The target is a bacterial cytoplasmic chaperone of the TorD family: MDIKEFVCREKKRGDCYRLLSACFYQPEKEVFIKEGIFENLASLLKEVSPEASDFAAEMGKVFLISGEVELNVDYAKLFVGPNELLAPPYGSVYLDGERRVMGDSTMEVIKMYEEQGLSIDKEFRNLPDHITVELEFMYYLIFRETEALEKSDIATALNSIKIQELFLNRFLNQWIQPFCNKMREGATNGFYRSLADCTLTFINSFHPGDVLPEELLNANAQV

The starting design is a 91-residue minibinder: MSEELREILDNIIDFEYEEVEDIYRELDDDDDDEDLISGIWLFFFYYDNYKFIKKLAKKAPDFLPYLEEYLELLKATMKEIKEKAKKRKKR

Predicted starting complex, target first:
Amino acid sequence: MDIKEFVCREKKRGDCYRLLSACFYQPEKEVFIKEGIFENLASLLKEVSPEASDFAAEMGKVFLISGEVELNVDYAKLFVGPNELLAPPYGSVYLDGERRVMGDSTMEVIKMYEEQGLSIDKEFRNLPDHITVELEFMYYLIFRETEALEKSDIATALNSIKIQELFLNRFLNQWIQPFCNKMREGATNGFYRSLADCTLTFINSFHPGDVLPEELLNANAQV
Amino acid sequence: MSEELREILDNIIDFEYEEVEDIYRELDDDDDDEDLISGIWLFFFYYDNYKFIKKLAKKAPDFLPYLEEYLELLKATMKEIKEKAKKRKKR
Repeated sequence: MDIKEFVCREKKRGDCYRLLSACFYQPEKEVFIKEGIFENLASLLKEVSPEASDFAAEMGKVFLISGEVELNVDYAKLFVGPNELLAPPYGSVYLDGERRVMGDSTMEVIKMYEEQGLSIDKEFRNLPDHITVELEFMYYLIFRETEALEKSDIATALNSIKIQELFLNRFLNQWIQPFCNKMREGATNGFYRSLADCTLTFINSFHPGDVLPEELLNANAQV
Repeated sequence: MSEELREILDNIIDFEYEEVEDIYRELDDDDDDEDLISGIWLFFFYYDNYKFIKKLAKKAPDFLPYLEEYLELLKATMKEIKEKAKKRKKR
């Protein structure tokens, strides 16, 4: 795989993270349909994770025929609460012994965001380890990788790939399976069951650094 | 809870939201009071969820009891924020 093909694939991988994050927002049918979220996601996944692409297409079909109140009732029961969430969308609930929001793993995630130059002060209003924020962080890291590669900055690109591996191995990959299992168990609408399958299939299909072009392999070996 | 009481509590919560925003804005960039910042983020989180559930409850009344639970969470979180902010000023 030459480096141009690698950059193209990485940009698609990054866009998949961004669109998946959008799928976890409060469902507003007119907005989601108008922006073509499910069609774009299925198209991006077609080359990269065909099985996840099939789930994204199913998401779009079910979303279109579902009532907006029905979708929001499921969303509220799964993700909002306040108590007894069916599928709490926060890493600390799965990773920490106390199994609640704002745990020790949440503080570790904040530290990693800050080390990457992300401001979490006055503009930040979400819990840092919410599924949407962690998915968007992966998009951010992939975007920095691809920008570095376009400038021939191999060292910055390799560093971003290492951070992606660390973040997935320590946080997102550790809780995505039980989170998606709870979504499937708790959802009454097929949209959220297909979203769980799409997300899990996509994240399991990709491991940063598994397939590197020769230019990155040669530079990485000299370290 | 009566609709009149809920409306009064909504106005109180909206005022408290503005107070939390003021406290958050006054923090210096190099402040590292993680407990205060975490409390502020929890308040914003509960506030946004309360507004969402309130809108949903108009069409799905089974969610009405959740409004009271969020109001109690907001009240407790606001009390903790005010206490921590007062301690910071004393240093």

At one end of the site, the binder's second and third helices meet a largely nonpolar stretch of the target, from Val69 to Pro82. At the other, its first and second helices face a target loop carrying Asp121, Lys122, Phe124, Arg125 and Leu127. All structures and binding effects described here are computed, not measured.

## Variant 1: F45H

F45H is predicted to be advantageous. In the binder's second helix, Phe45 rests against the target's Tyr90 and Leu127. Histidine keeps both contacts and adds a hydrogen bond to Tyr90, so a flat ring with polar atoms appears to suit this spot. The replacement is carried forward.

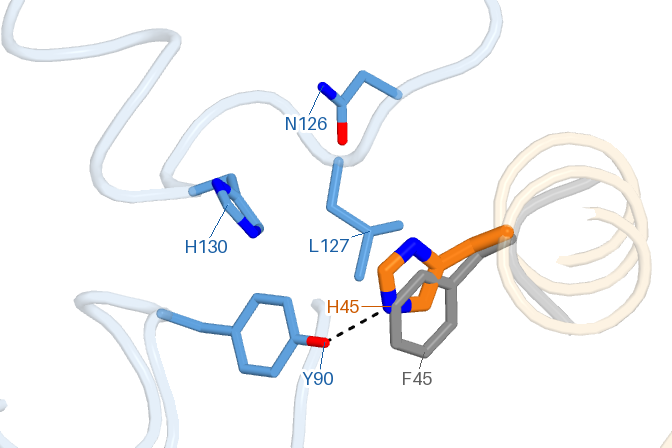
F45H beside target Tyr90, Asn126, Leu127 and His130, with the old side chain gray, the new one orange and target residues blue. Only one of the repeated predictions is pictured each time, with dashes for its possible hydrogen bonds; the text follows the consensus of the predictions, so the two can differ.

## Variant 2: R25K

R25K leaves predicted binding about the same. Arg25, in the first helix, only grazes the target's Lys122. Lysine keeps the positive charge and stays just as peripheral, brushing Lys122 and Arg125. It is not retained.

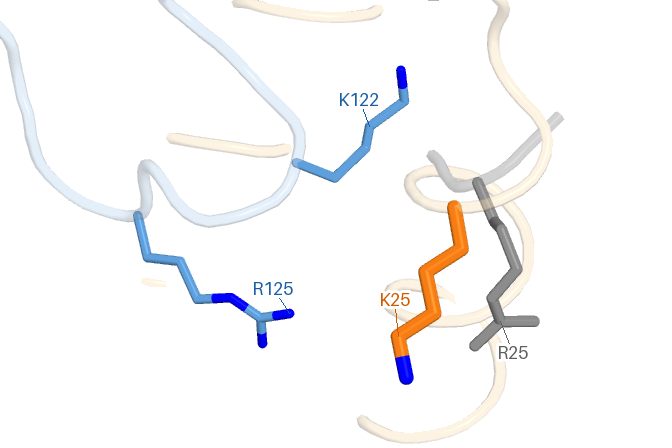
R25K with target Lys122 and Arg125.

## Variant 3: F52D

With F52D, predicted binding is far weaker. Phe52, in the second helix, nestles among the target's Gln26, Asn72, Tyr75, Ala76 and Val80. Aspartate offers only a hydrogen bond to Tyr75. Losing the ring and placing a charge in these largely nonpolar surroundings probably outweighs the salt bridges gained elsewhere.

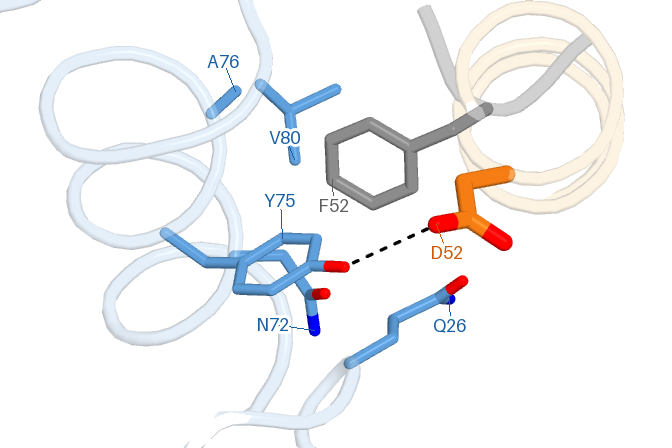
F52D among target Gln26, Asn72, Tyr75, Ala76 and Val80.

## Variant 4: W41N

W41N is predicted to be tolerated. Trp41, in the second helix, covers the target's Met102, Ile110, Ile120, Phe124 and Pro128, whereas asparagine just reaches Ile120 and Asp121. New polar contacts elsewhere, including a salt bridge from binder Asp48 to target Arg125, may compensate. The best design so far keeps tryptophan.

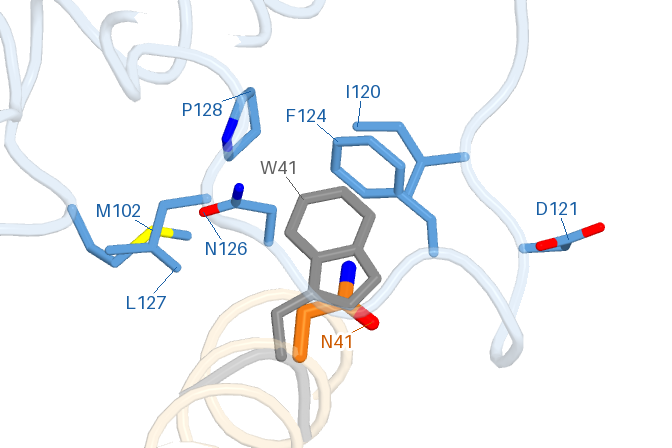
W41N near target Met102, Ile120, Asp121, Phe124 and Leu127.

## Variant 5: D28K

D28K makes no appreciable difference to predicted binding. Neither side chain at this binder loop position holds a lasting contact with the target, which may be why reversing the charge matters so little. Asp28 stays.

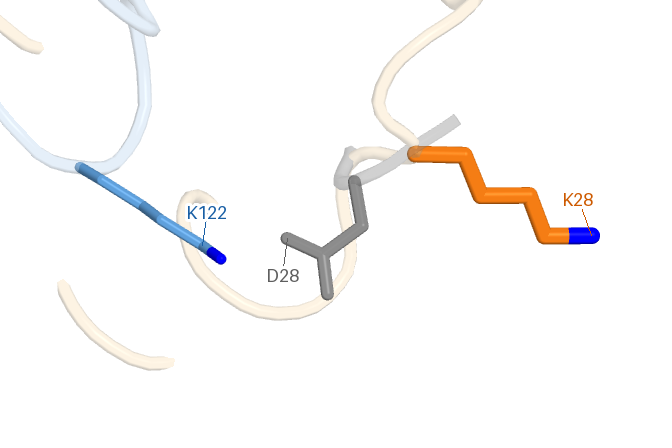
D28K with target Lys122.

## Variant 6: L56F

L56F is predicted to be severely damaging. Leu56, in the second helix, lies against the target's Asn72 and Val73. Phenylalanine keeps both and also reaches Val69, so the contacts do not explain the loss. The rigid ring may fit poorly between the helices.

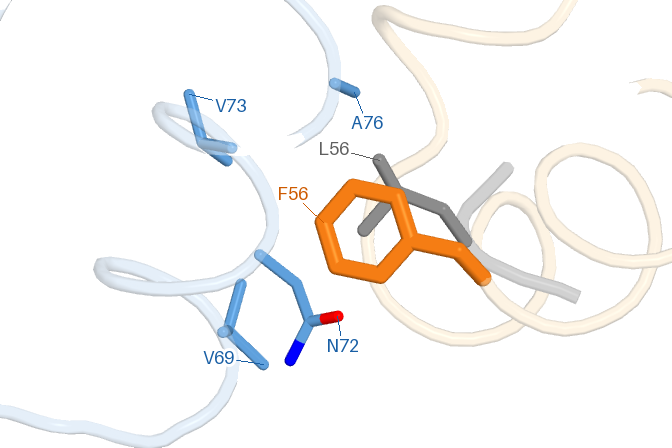
L56F facing target Val69, Asn72, Val73 and Ala76.

## Variant 7: F52L

Predicted binding is much weaker with F52L. Leucine still meets the target's Gln26, Tyr75 and Val80 but gives up Asn72 and Ala76, and binder Leu56 loses target Val73. Nonpolar character alone seems insufficient here without the breadth of a ring.

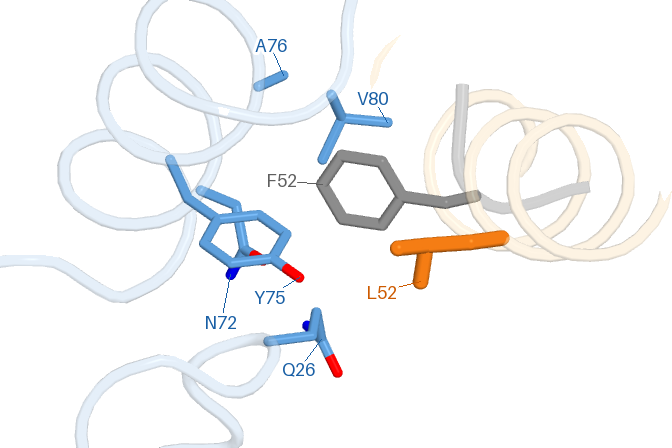
F52L among target Gln26, Asn72, Tyr75, Ala76 and Val80.

## Variant 8: R25H/L27V/I53P

R25H/L27V/I53P is predicted to be highly damaging, and the complex cannot be modelled reliably. Beforehand, binder Arg25 and Leu27 only skim the target's Lys122, while Ile53 leans on Val80. Proline lacks the backbone amide hydrogen and could disrupt the second helix, although its effect is not isolated.

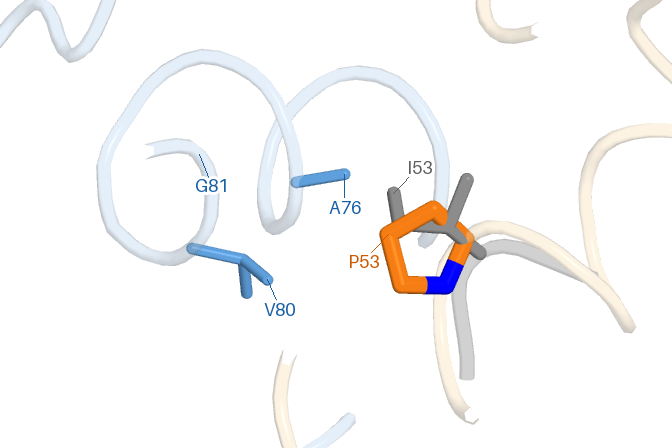
I53P near target Ala76, Val80 and Gly81.

## Variant 9: E34F

E34F gives stronger predicted binding. Glu34, at the beginning of the second helix, makes only glancing contact with the target's Met107. Phenylalanine settles against it, plausibly because an aromatic face suits methionine better than a carboxylate does. Phe34 joins His45 in the best design so far.

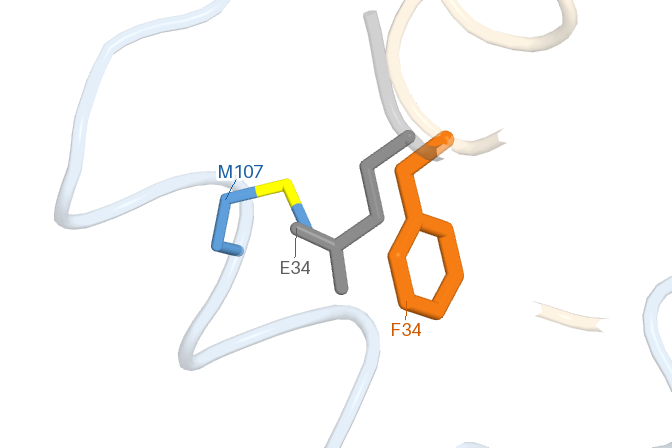
E34F beside target Met107.

## Variant 10: D62E

D62E is predicted to be neutral. Asp62, in the third helix, has no persistent partner on the target, and the longer glutamate finds none either. The replacement is set aside.

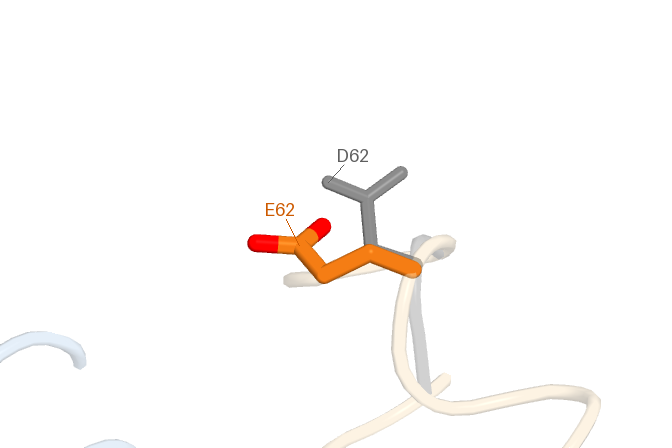
D62E, with no target residue close enough to be drawn.

## Variant 11: Y24W/F44E/F52Y

Together, Y24W/F44E/F52Y is predicted to be tolerated, without advancing the design. In the first helix, Trp24 lies against the target's Asp121 and Lys122 but loses the hydrogen bonds of Tyr24 to the Asp121 and Phe124 backbone. Glu44 trades packing against target Arg125 for a salt bridge. Tyr52 preserves its ring's neighbors and adds hydrogen bonds to target Asn72. Gains and losses could be cancelling.

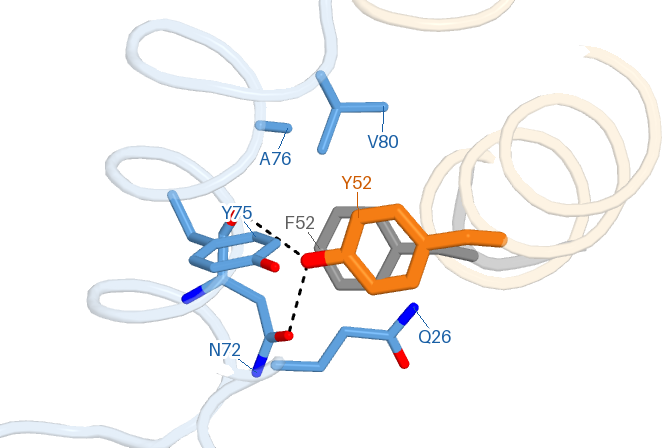
F52Y among target Gln26, Asn72, Tyr75, Ala76 and Val80.

## Variant 12: F63Q

F63Q weakens predicted binding. Phe63, in the third helix, spans the target's Val73, Ala76 and Lys77, while glutamine retains only Val73. Binder Tyr66 and Glu69 also lose target Pro82, and Tyr70 no longer packs against Val80, suggesting that the ring helps seat the whole helix.

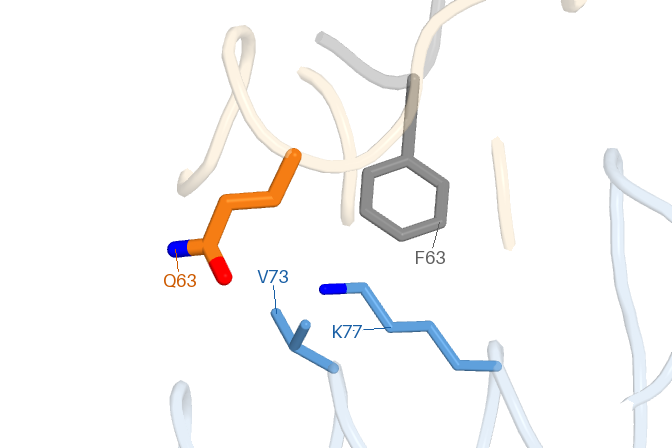
F63Q with target Val73 and Lys77, the old binder laid onto the new pose.

## Variant 13: Y24L

For Y24L, predicted binding is essentially unchanged. Leucine cannot make tyrosine's hydrogen bonds to the target backbone, but it rests against Lys122 and Glu123, and binder Trp41 picks up a hydrogen bond to the Asp121 backbone. The hydroxyl appears dispensable, though leucine is not adopted.

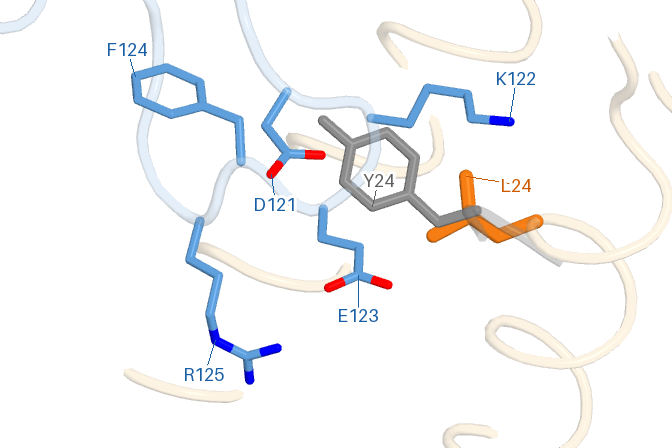
Y24L beside the target loop from Asp121 to Arg125.

## Variant 14: D29A/L42A/Y70W

D29A/L42A/Y70W makes predicted binding far weaker. In the binder loop, Ala29 loses a salt bridge to the target's Lys122. In the second helix, Ala42 hardly reaches target Leu127, which leucine contacted. In the third, Trp70 still covers target Val80, Gly81 and Pro82 but lacks tyrosine's hydrogen bond to the Val80 backbone. Any of these could contribute.

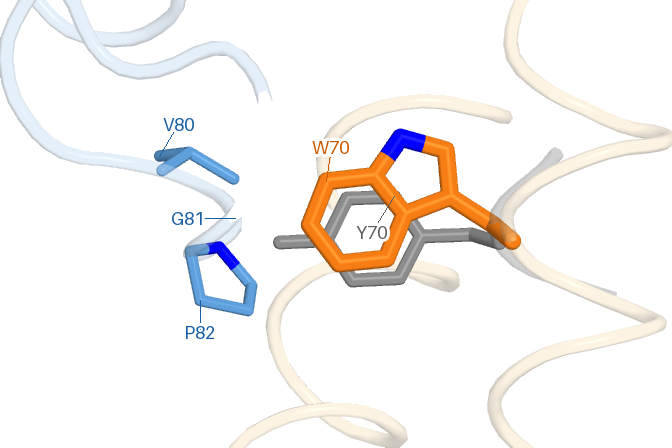
Y70W over target Val80, Gly81 and Pro82.

## Variant 15: D29N

D29N is predicted to be tolerated, and is not carried forward. Asparagine also gives up the salt bridge to the target's Lys122. That pairing therefore seems to add little, which points toward L42A or Y70W as the likelier cause of the preceding loss.

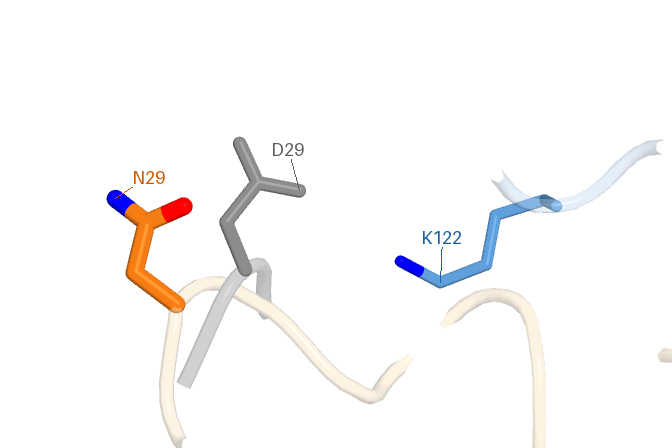
D29N with target Lys122.

## Variant 16: D28E/D48S/F52W

D28E/D48S/F52W is predicted to be damaging. Glu28 and Ser48 lose faint contacts with the target's Lys122 and Gln26, respectively, and Trp52 meets the same residues as phenylalanine. The contacts offer no clear explanation. The larger ring may crowd its site, but the replacements cannot be separated.

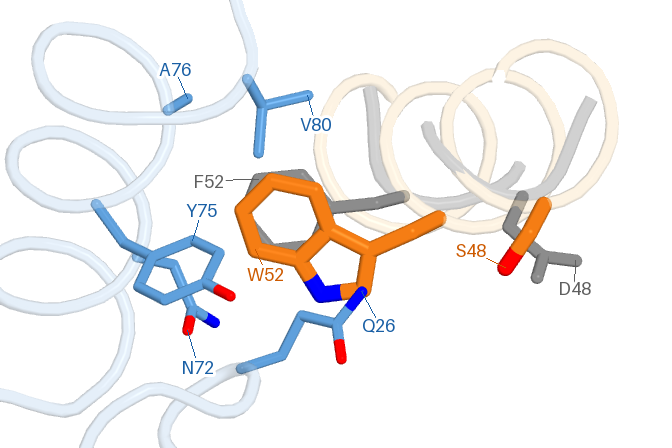
F52W and D48S near target Gln26, Asn72, Tyr75, Ala76 and Val80.

## Variant 17: R25Y/L56F/L73M

Predicted binding is weaker with R25Y/L56F/L73M. Binder Tyr25 lies against the target's Lys122 and hydrogen-bonds to Arg125, and binder Met73 makes firmer contact with target Pro82 than leucine did. Phe56, however, keeps Asn72 and loses target Val73. Given its predicted cost alone, L56F is the likeliest liability.

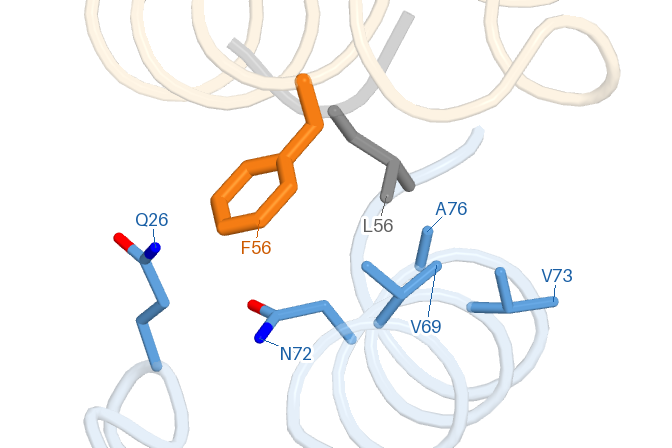
L56F near target Gln26, Val69, Asn72, Val73 and Ala76.

## Variant 18: Y24A/W41N/F44Y

Y24A/W41N/F44Y is predicted to be advantageous. Ala24 gives up tyrosine's hydrogen bonds to the backbone of target Asp121 and Phe124, and its own backbone bonds to Lys122. Asn41 takes over those two partners, while surrendering most of tryptophan's nonpolar contacts. Tyr44 lies against target Arg125, as phenylalanine did. Binder Phe34 also shifts from target Met107 to Glu114.

W41N alone was neutral in an earlier background, so the gain may depend on the combination, perhaps with alanine leaving room for asparagine to engage the loop. All three replacements are kept.

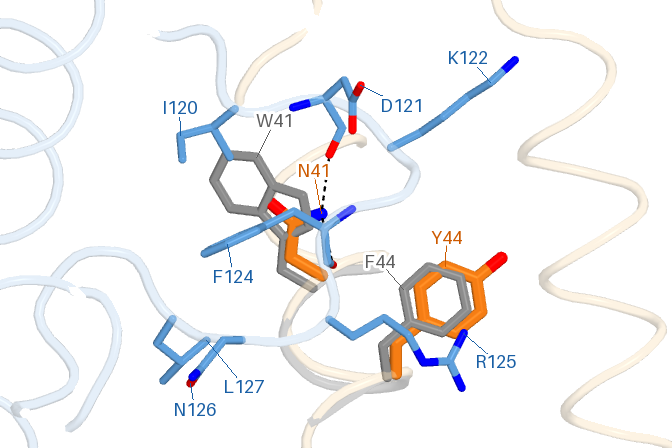
W41N and F44Y along the target loop from Ile120 to Leu127.

## What the target asks of a binder

The best design overall combines Y24A, E34F, W41N, F44Y and F45H, and its predicted binding is far stronger than that of the start: MSEELREILDNIIDFEYEEVEDIARELDDDDDDFDLISGINLFYHYYDNYKFIKKLAKKAPDFLPYLEEYLELLKATMKEIKEKAKKRKKR

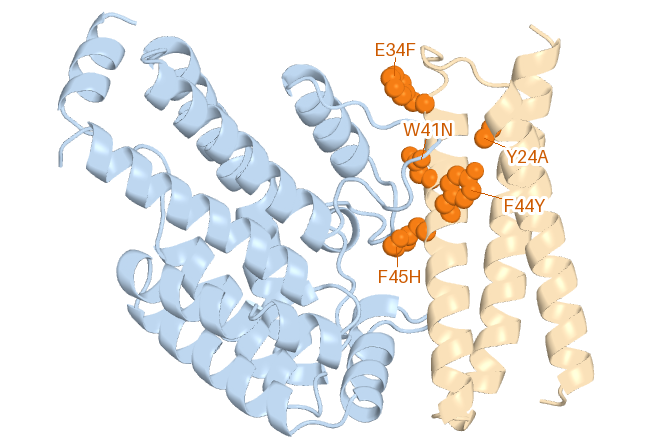
The final complex, with the target pale blue, the binder pale orange and side chains that differ from the start as orange spheres.

Against the target's Asn72 to Val80 surface, the predictions favor side chains of closely matched shape: phenylalanine at binder position 52 (tyrosine is tolerated in combination), leucine at 56 and phenylalanine at 63. Near the target's loops, they favor histidine at 45, pairing with Tyr90, and asparagine at 41 in company with Ala24 and Tyr44. Phenylalanine is preferred to glutamate at 34. Binder positions 25, 28, 29 and 62 appear forgiving of the single replacements tried.

The predictions argue against aspartate or leucine at 52, phenylalanine at 56 and glutamine at 63. On the less direct evidence of combined replacements, they also favor keeping Leu42, Ile53 and Tyr70, and avoiding tryptophan at 52 and proline within the second helix.